# A nanobody against a Rhodococcus glycoside hydrolase family 3 protein

The starting design was a 120-residue nanobody set against a mostly helical patch of a glycoside hydrolase family 3 N-terminal domain-containing protein from Rhodococcus erythropolis.

Target: MPHSEIARIAAAFVHGVQTSGVAAIAKHFPGFPVLEHDPAAKDTAVGAKGWSTKTLTPFKAVVNAGVSRMMIGPAIVEAVDPTAPTTASSITVRASQEDLGFRGVVGSDDLDSPATARGRAPAETALASLLAGADRLLIPGGDEVATVAKSLAAAAVRNPIVGERLRNAANRVRALVNATDLCDFPGKQKRG

Starting nanobody: QVQLVESGGGLVQAGGSLRLSCAASGSTSSIDVMGWYRQAPGKQRELVAAIDTNGLTVYGDFVKGRFTISRGNAKNTVYLQMNSLSVEDTAVYYCAAENLYSLDDPIRYWGQGTQVTVSS

Computed backbone of the complex, before any changes:
Amino acid sequence: MPHSEIARIAAAFVHGVQTSGVAAIAKHFPGFPVLEHDPAAKDTAVGAKGWSTKTLTPFKAVVNAGVSRMMIGPAIVEAVDPTAPTTASSITVRASQEDLGFRGVVGSDDLDSPATARGRAPAETALASLLAGADRLLIPGGDEVATVAKSLAAAAVRNPIVGERLRNAANRVRALVNATDLCDFPGKQKRG
Amino acid sequence: QVQLVESGGGLVQAGGSLRLSCAASGSTSSIDVMGWYRQAPGKQRELVAAIDTNGLTVYGDFVKGRFTISRGNAKNTVYLQMNSLSVEDTAVYYCAAENLYSLDDPIRYWGQGTQVTVSS
């Protein structure tokens, strides 16, 4: 199936889902066409030859269709940013916003995956993702969530730019909720 | 490892304007945030403004639209445009650059400071 037809079908899906009041998500930006290992199990990367700008074609289409959410992926994409996992790559987040015009909520993938964490503590990984531009942080495990939240709050007290990043992220999430306000009534079933 | 060179301070009359500049050199690839702090005699150093690599800004409460932080073309330079200055703005203004990825040991670099004096 050509890239252009995949892009057209994906855009129609986004339109259909979102006119029904469900926020669609595009994942995993910027595209991971070849991974040597499962990112949930091992460190992994997409080498420079494994990624091209044509990988962005479906993402451009869904952004043009008004997709509400974008999930950045876990691994290093060397052609985009060889220095950081995508979850911590400000270059990658800026590409979605500046090159594709995405204005919705940016979410991380699992922050404790080996490809993302690379041995770092969950709070360090979360801060890096927040500063890179993620608005929602995906942290598996209830105990880890509380620890990370406390650490980010403490970082915000020590440095006002972290606090401003948190407020900016919360504002984007609130803007999404307001735009999809059709889910306000109790018992409304979420659609996939 | 990171050197910060400030300029633009001086004496100005109340209601006037000044523009401060700060250029960073050295190992700048690790810097996440640049900004300005100030310290008046007998007071603690306080945030004036900061800007991150994505252009997000934050200002101290006292600024309230009078000052504007921006980045230069090279991204290693920041400016502070200060308008409607009053005597209470008299202080030494310090450029700062920060690496924020370490929660346990954040690294902050300081310039030597530039004096701003507002006369009535």

Numbering is sequential along each chain, with no antibody scheme. Every structure and effect on binding came from a prediction model, and none was measured.

The nanobody's CDR3 laid L100, Y101 and L103 along target A123, E124, A128 and L131, while its E98 hydrogen-bonded to target N159. CDR2, helped by binder V33 and framework L47, covered the target from P160 to R165.

## 1. Positions 50, 52 and 54

The first variant changed A to F at position 50, D to V at 52 and N to W at 54, all in CDR2. A50 had grazed target I161, D52 had rested against it, and N54 had met target R94. Together, the mutations seemed to lower predicted affinity. No reliable pose emerged, so crowding by the two aromatics was only a guess.

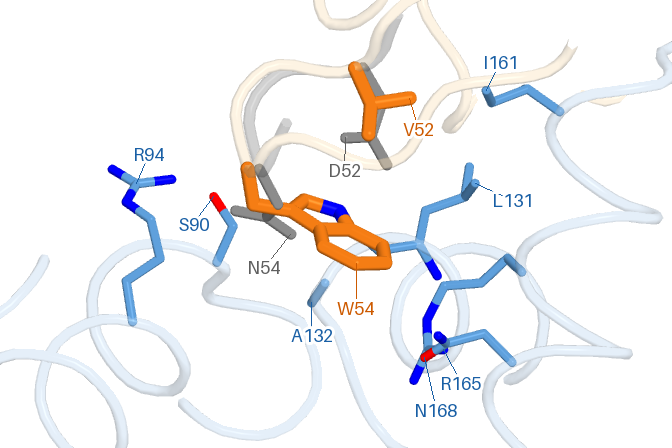
N to W at 54 and D to V at 52, overlaid on the earlier pose, with old side chains gray, new ones orange and target residues, including R94, L131 and I161, blue. Only one of the repeated predictions is pictured each time, with dashes for its possible hydrogen bonds; the text goes by what most predictions agree on, which may be fewer bonds.

## 2. Y to F at position 101

In CDR3, Y101 lay against target A128 and L131. The phenylalanine variant was predicted to be comparable to the parent sequence and was not kept. Its ring held both contacts, suggesting that the hydroxyl contributed little.

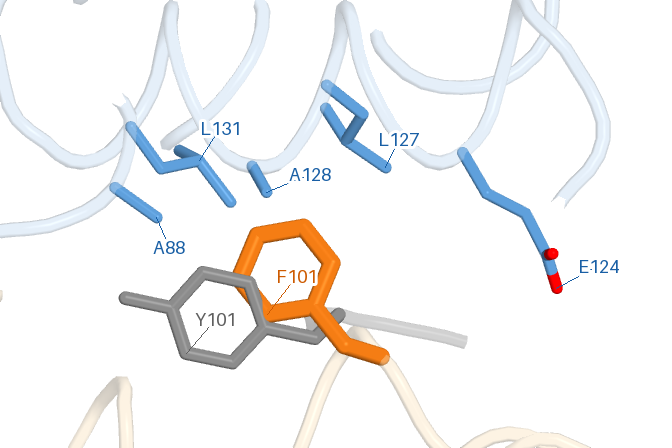
Y to F at 101, near target L127, A128 and L131.

## 3. S to M at position 102

The neighbouring S102 only brushed target E124. With methionine there, modelled binding stayed where it was, and serine remained. M102 found no lasting partner, so its hydrophobic surface probably went unused, and binder Y101 lost contact with target L131.

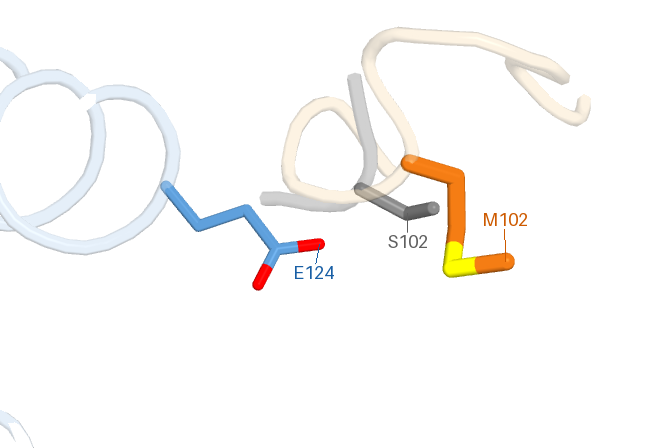
S to M at 102, with target E124.

## 4. L to I at position 100

L100 of CDR3 sat against target L131 and N159. Following this mutation, the target was expected to be bound better, and I100 entered the parent sequence.

Isoleucine kept the same partners, but the surroundings adjusted. Binder E98 gained a salt bridge to target R158, A50 met target I161, and N54 exchanged target R94 for a hydrogen bond to S90. Branching closer to the backbone may have seated the loop more favorably.

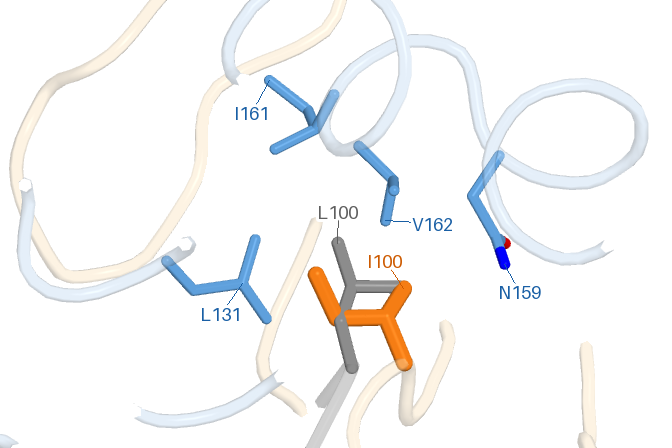
L to I at 100, among target L131, N159, I161 and V162.

## 5. Positions 51, 52 and 107

This variant combined I to V at position 51, D to L at 52 and I to L at 107. D52 contacted target I161, I51 scarcely reached it, and I107 in CDR3 had no regular partner. Computed binding was stronger, and all three mutations were carried forward.

L52 now lay against target L131, while V51 and L107 stayed peripheral. Binder I100 reached target V162, and the L103 backbone hydrogen-bonded to target E124. Binder V33 and A50 drew back from target I161, and N54 lost its hydrogen bond. Replacing a carboxylate beside hydrophobic side chains was the likeliest benefit, though this variant did not isolate it.

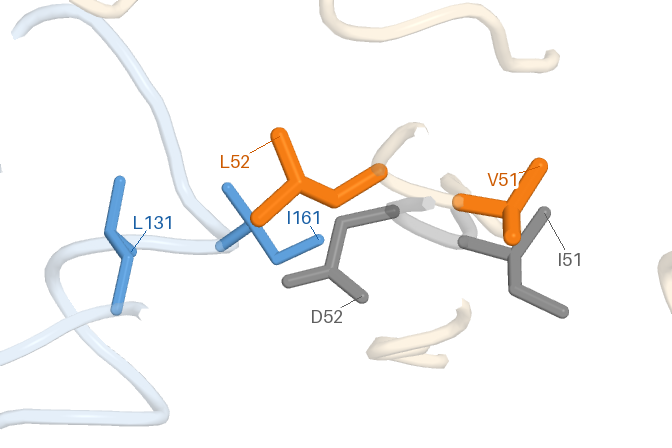
D to L at 52 and I to V at 51, with target L131 and I161.

## 6. S to N at position 102

Binder S102 still only skimmed target E124. Asparagine appeared to leave predicted affinity unchanged and was not adopted. Like methionine, it made no persistent contact, consistent with a position outside the working interface.

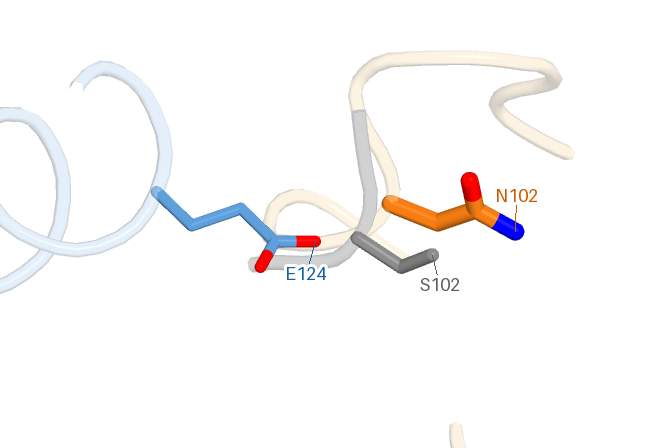
S to N at 102, with target E124.

## 7. L to Q at position 52

Binder L52 leaned on target L131. The glutamine variant was predicted to be a far weaker binder than the parent sequence. Q52 lay against target I161 instead, and both I100's contact with target V162 and L103's backbone bond to target E124 disappeared. A polar amide was probably costly to bury on this hydrophobic surface.

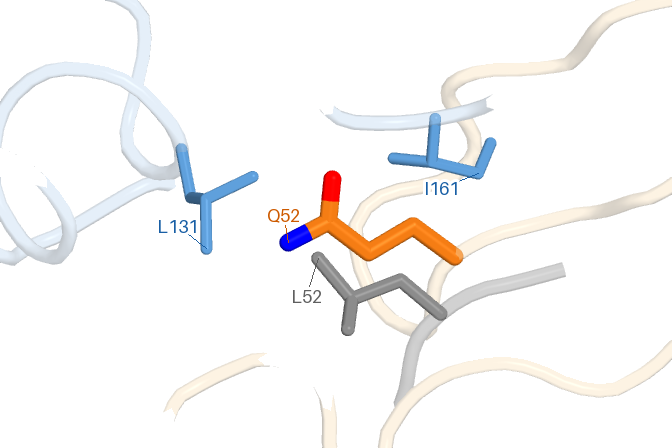
L to Q at 52, with target L131 and I161.

## 8. L to I at position 56

In CDR2, L56 touched target I161 and R165. When it came to isoleucine here, modelled binding got worse. I56 met target S90 and A132 instead, binder V58 left target P160, and binder L103 lost its backbone hydrogen bond. The branching that suited position 100 apparently fitted this site less well.

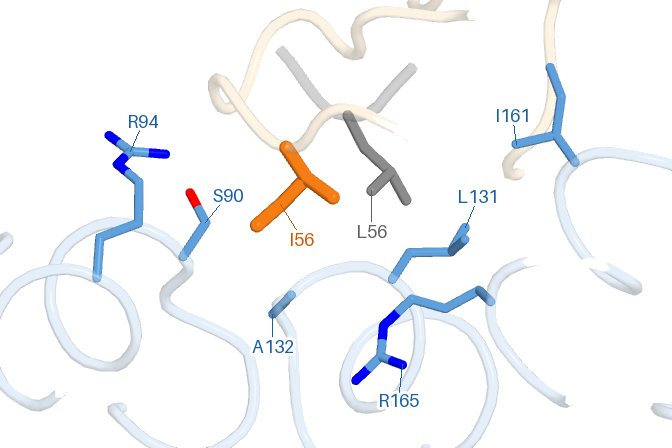
L to I at 56, with target S90, A132, I161 and R165.

## 9. Positions 52, 98 and 101

The mutations were L to R at position 52, E to Q at 98 and Y to K at 101. L52 and Y101 had shared target L131, Y101 also covered target A128, and E98 hydrogen-bonded to target N159. Following these changes, the target was expected to be bound far worse. There was no trustworthy pose to inspect. Two positive charges beside a hydrophobic patch were a plausible cause, but the three effects could not be separated.

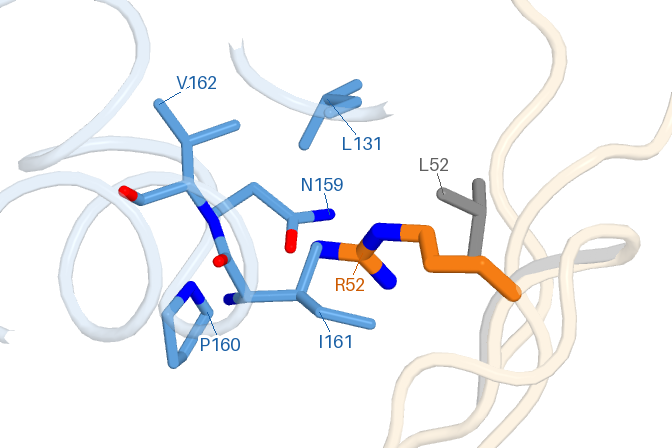
L to R at 52, overlaid on the earlier pose near target L131, N159 and I161.

## 10. Positions 100, 101 and 103

Here CDR3 took I to L at position 100, Y to R at 101 and L to R at 103. On the target, I100 had touched L131, N159 and V162; Y101 had covered A128 and L131; and L103 had spanned A123, E124 and L127. Predicted binding afterwards was weaker.

R103 formed a salt bridge with target E124, but R101 hardly reached the tyrosine's partners, and L100 traded target N159 and V162 for I161. The new ion pair seemingly could not repay the lost packing.

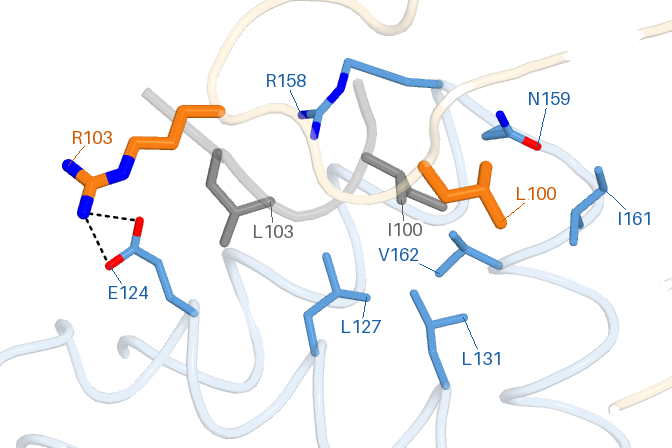
I to L at 100 and L to R at 103, with target E124, L127, L131 and I161.

## 11. R to A at position 108

R108 of CDR3 hydrogen-bonded to the backbone of target R158. Alanine seemed to leave predicted affinity lower. A108 had no stable contact, and gains elsewhere, including binder Y37 against target P160, apparently did not make up for the missing bond.

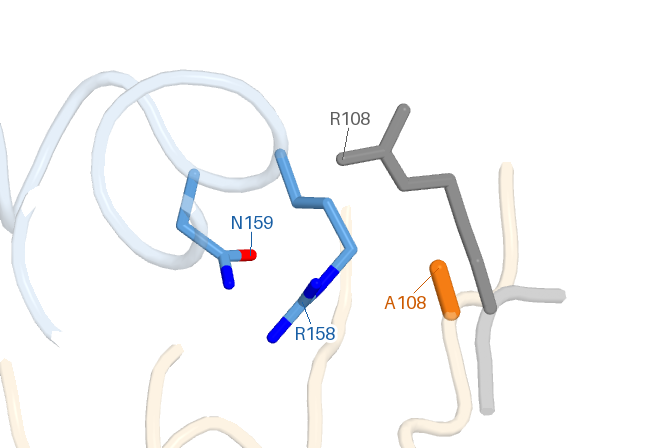
R to A at 108, with target R158 and N159.

## 12. R to S at position 108

The parent sequence still had R108 bonded to the target backbone. The serine variant was predicted to be the weaker binder. Although polar, S108 did not engage the target. Taken with alanine, this suggested that the position needed arginine's reach as well as a hydrogen-bond donor.

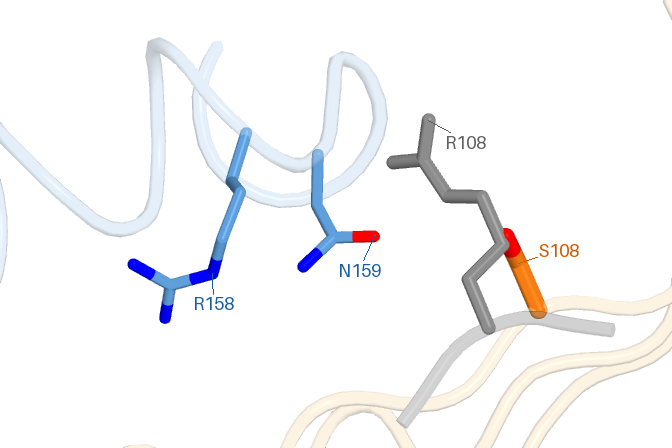
R to S at 108, with target R158 and N159.

## 13. L to F at position 52

This mutation replaced the CDR2 leucine resting on target L131. With phenylalanine, computed binding got far worse. The ring touched both target L131 and I161, but binder V58 came off target P160, P106 came off target R158, and L103 lost its backbone bond. Hydrophobicity alone seemed insufficient, perhaps because the larger ring displaced other parts of the interface.

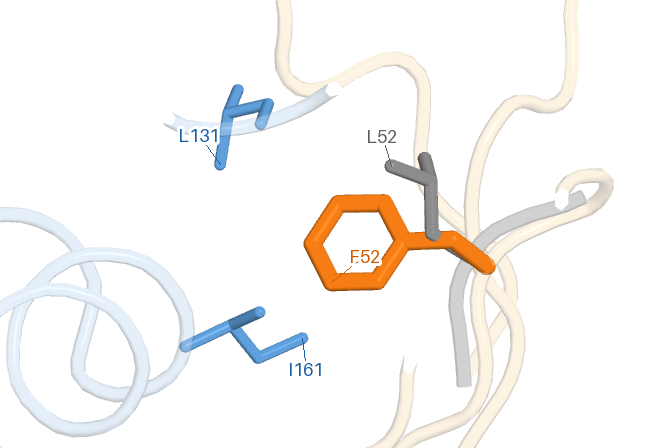
L to F at 52, with the old binder overlaid on the new pose beside target L131 and I161.

## 14. T to Y at position 57

T57 in CDR2 made only glancing contact with target I161. Following the mutation, the target was expected to be bound about as well as before, and threonine stayed. Y57 found no consistent partner, while binder L56 gained target L131 and lost R165. The ring probably lay clear of the interface.

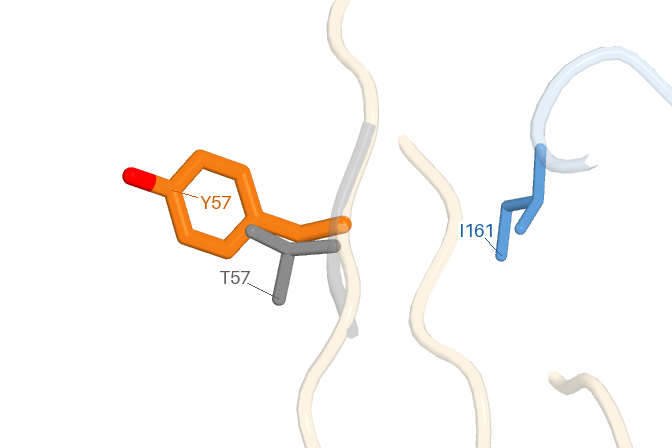
T to Y at 57, with target I161.

## 15. L to E at position 103

Binder L103 covered target A123, E124 and L127, with its backbone bonded to E124. Predicted binding after the mutation was about the same, and leucine was retained.

The pose shifted, however, bringing E103 against target R158. Binder Y37 gained target P160, and binder V33 and L47 gained I161, while V58, I100 and Y101 each lost a contact. These changes may have cancelled out, so the tie did not show that glutamate suited the leucine's site.

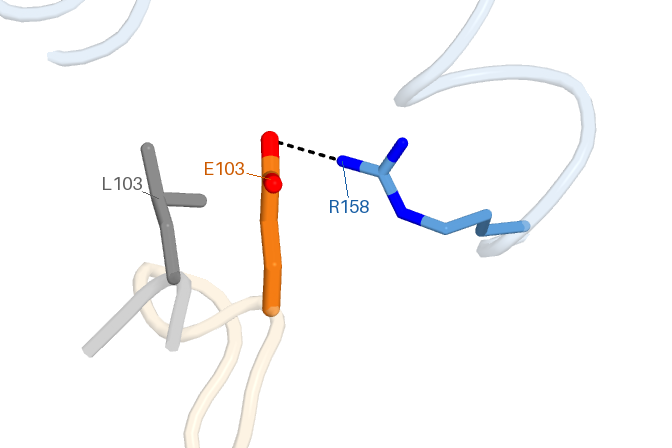
L to E at 103, with the old binder overlaid on the new pose beside target R158.

## 16. V to L at position 33

In CDR1, V33 only just reached target N159 and I161. Leucine appeared to raise predicted affinity and was kept. L33 settled against both residues, its extra length probably filling a gap. Binder L52 added target I161, Y101 added target L127, and E98 formed a salt bridge with target R158. Binder L103 lost its backbone bond to target E124, but binder D104 no longer sat close to that like charge.

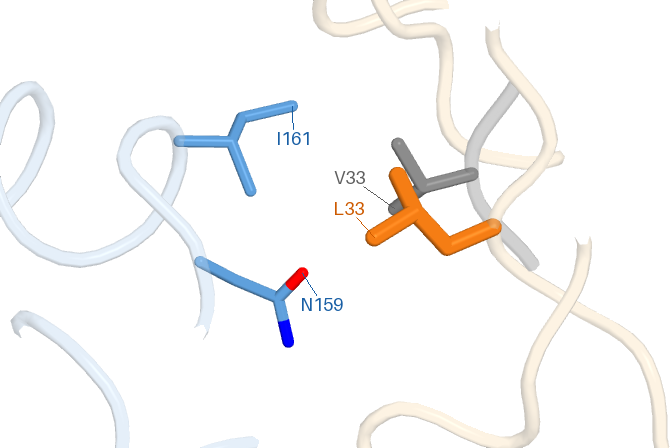
V to L at 33, with target N159 and I161.

## What the target wants from a binder

Variant 16 was the best overall, with far better predicted binding than the start and a moderately confident interface. It carried L33, V51, L52, I100 and L107.

Final nanobody: QVQLVESGGGLVQAGGSLRLSCAASGSTSSIDLMGWYRQAPGKQRELVAAVLTNGLTVYGDFVKGRFTISRGNAKNTVYLQMNSLSVEDTAVYYCAAENIYSLDDPLRYWGQGTQVTVSS

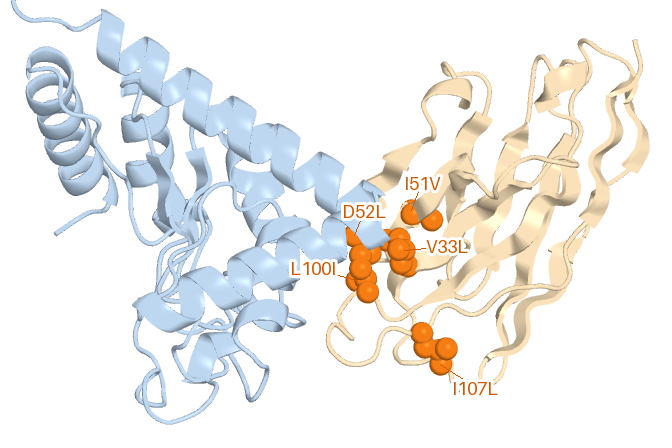
The final complex, with the target pale blue, the binder pale orange and side chains that differ from the start as orange spheres.

The predictions favored closely fitted aliphatic side chains around target L131, N159, I161 and V162: leucine at binder positions 33, 52 and 56, and isoleucine at 100. An aromatic ring at 101, with or without its hydroxyl, covered target A128 and L131. At the polar edge, binder E98 and R108 held target R158 and N159, though only the arginine was tested alone. Binder positions 57 and 102 tolerated the mutations tried, as did 103 with a change of pose.

Above all, the predictions argued against polar or bulky aromatic residues at binder position 52. They also disfavored isoleucine at 56, short side chains at 108, and combinations that replaced hydrophobic contacts with positive charges.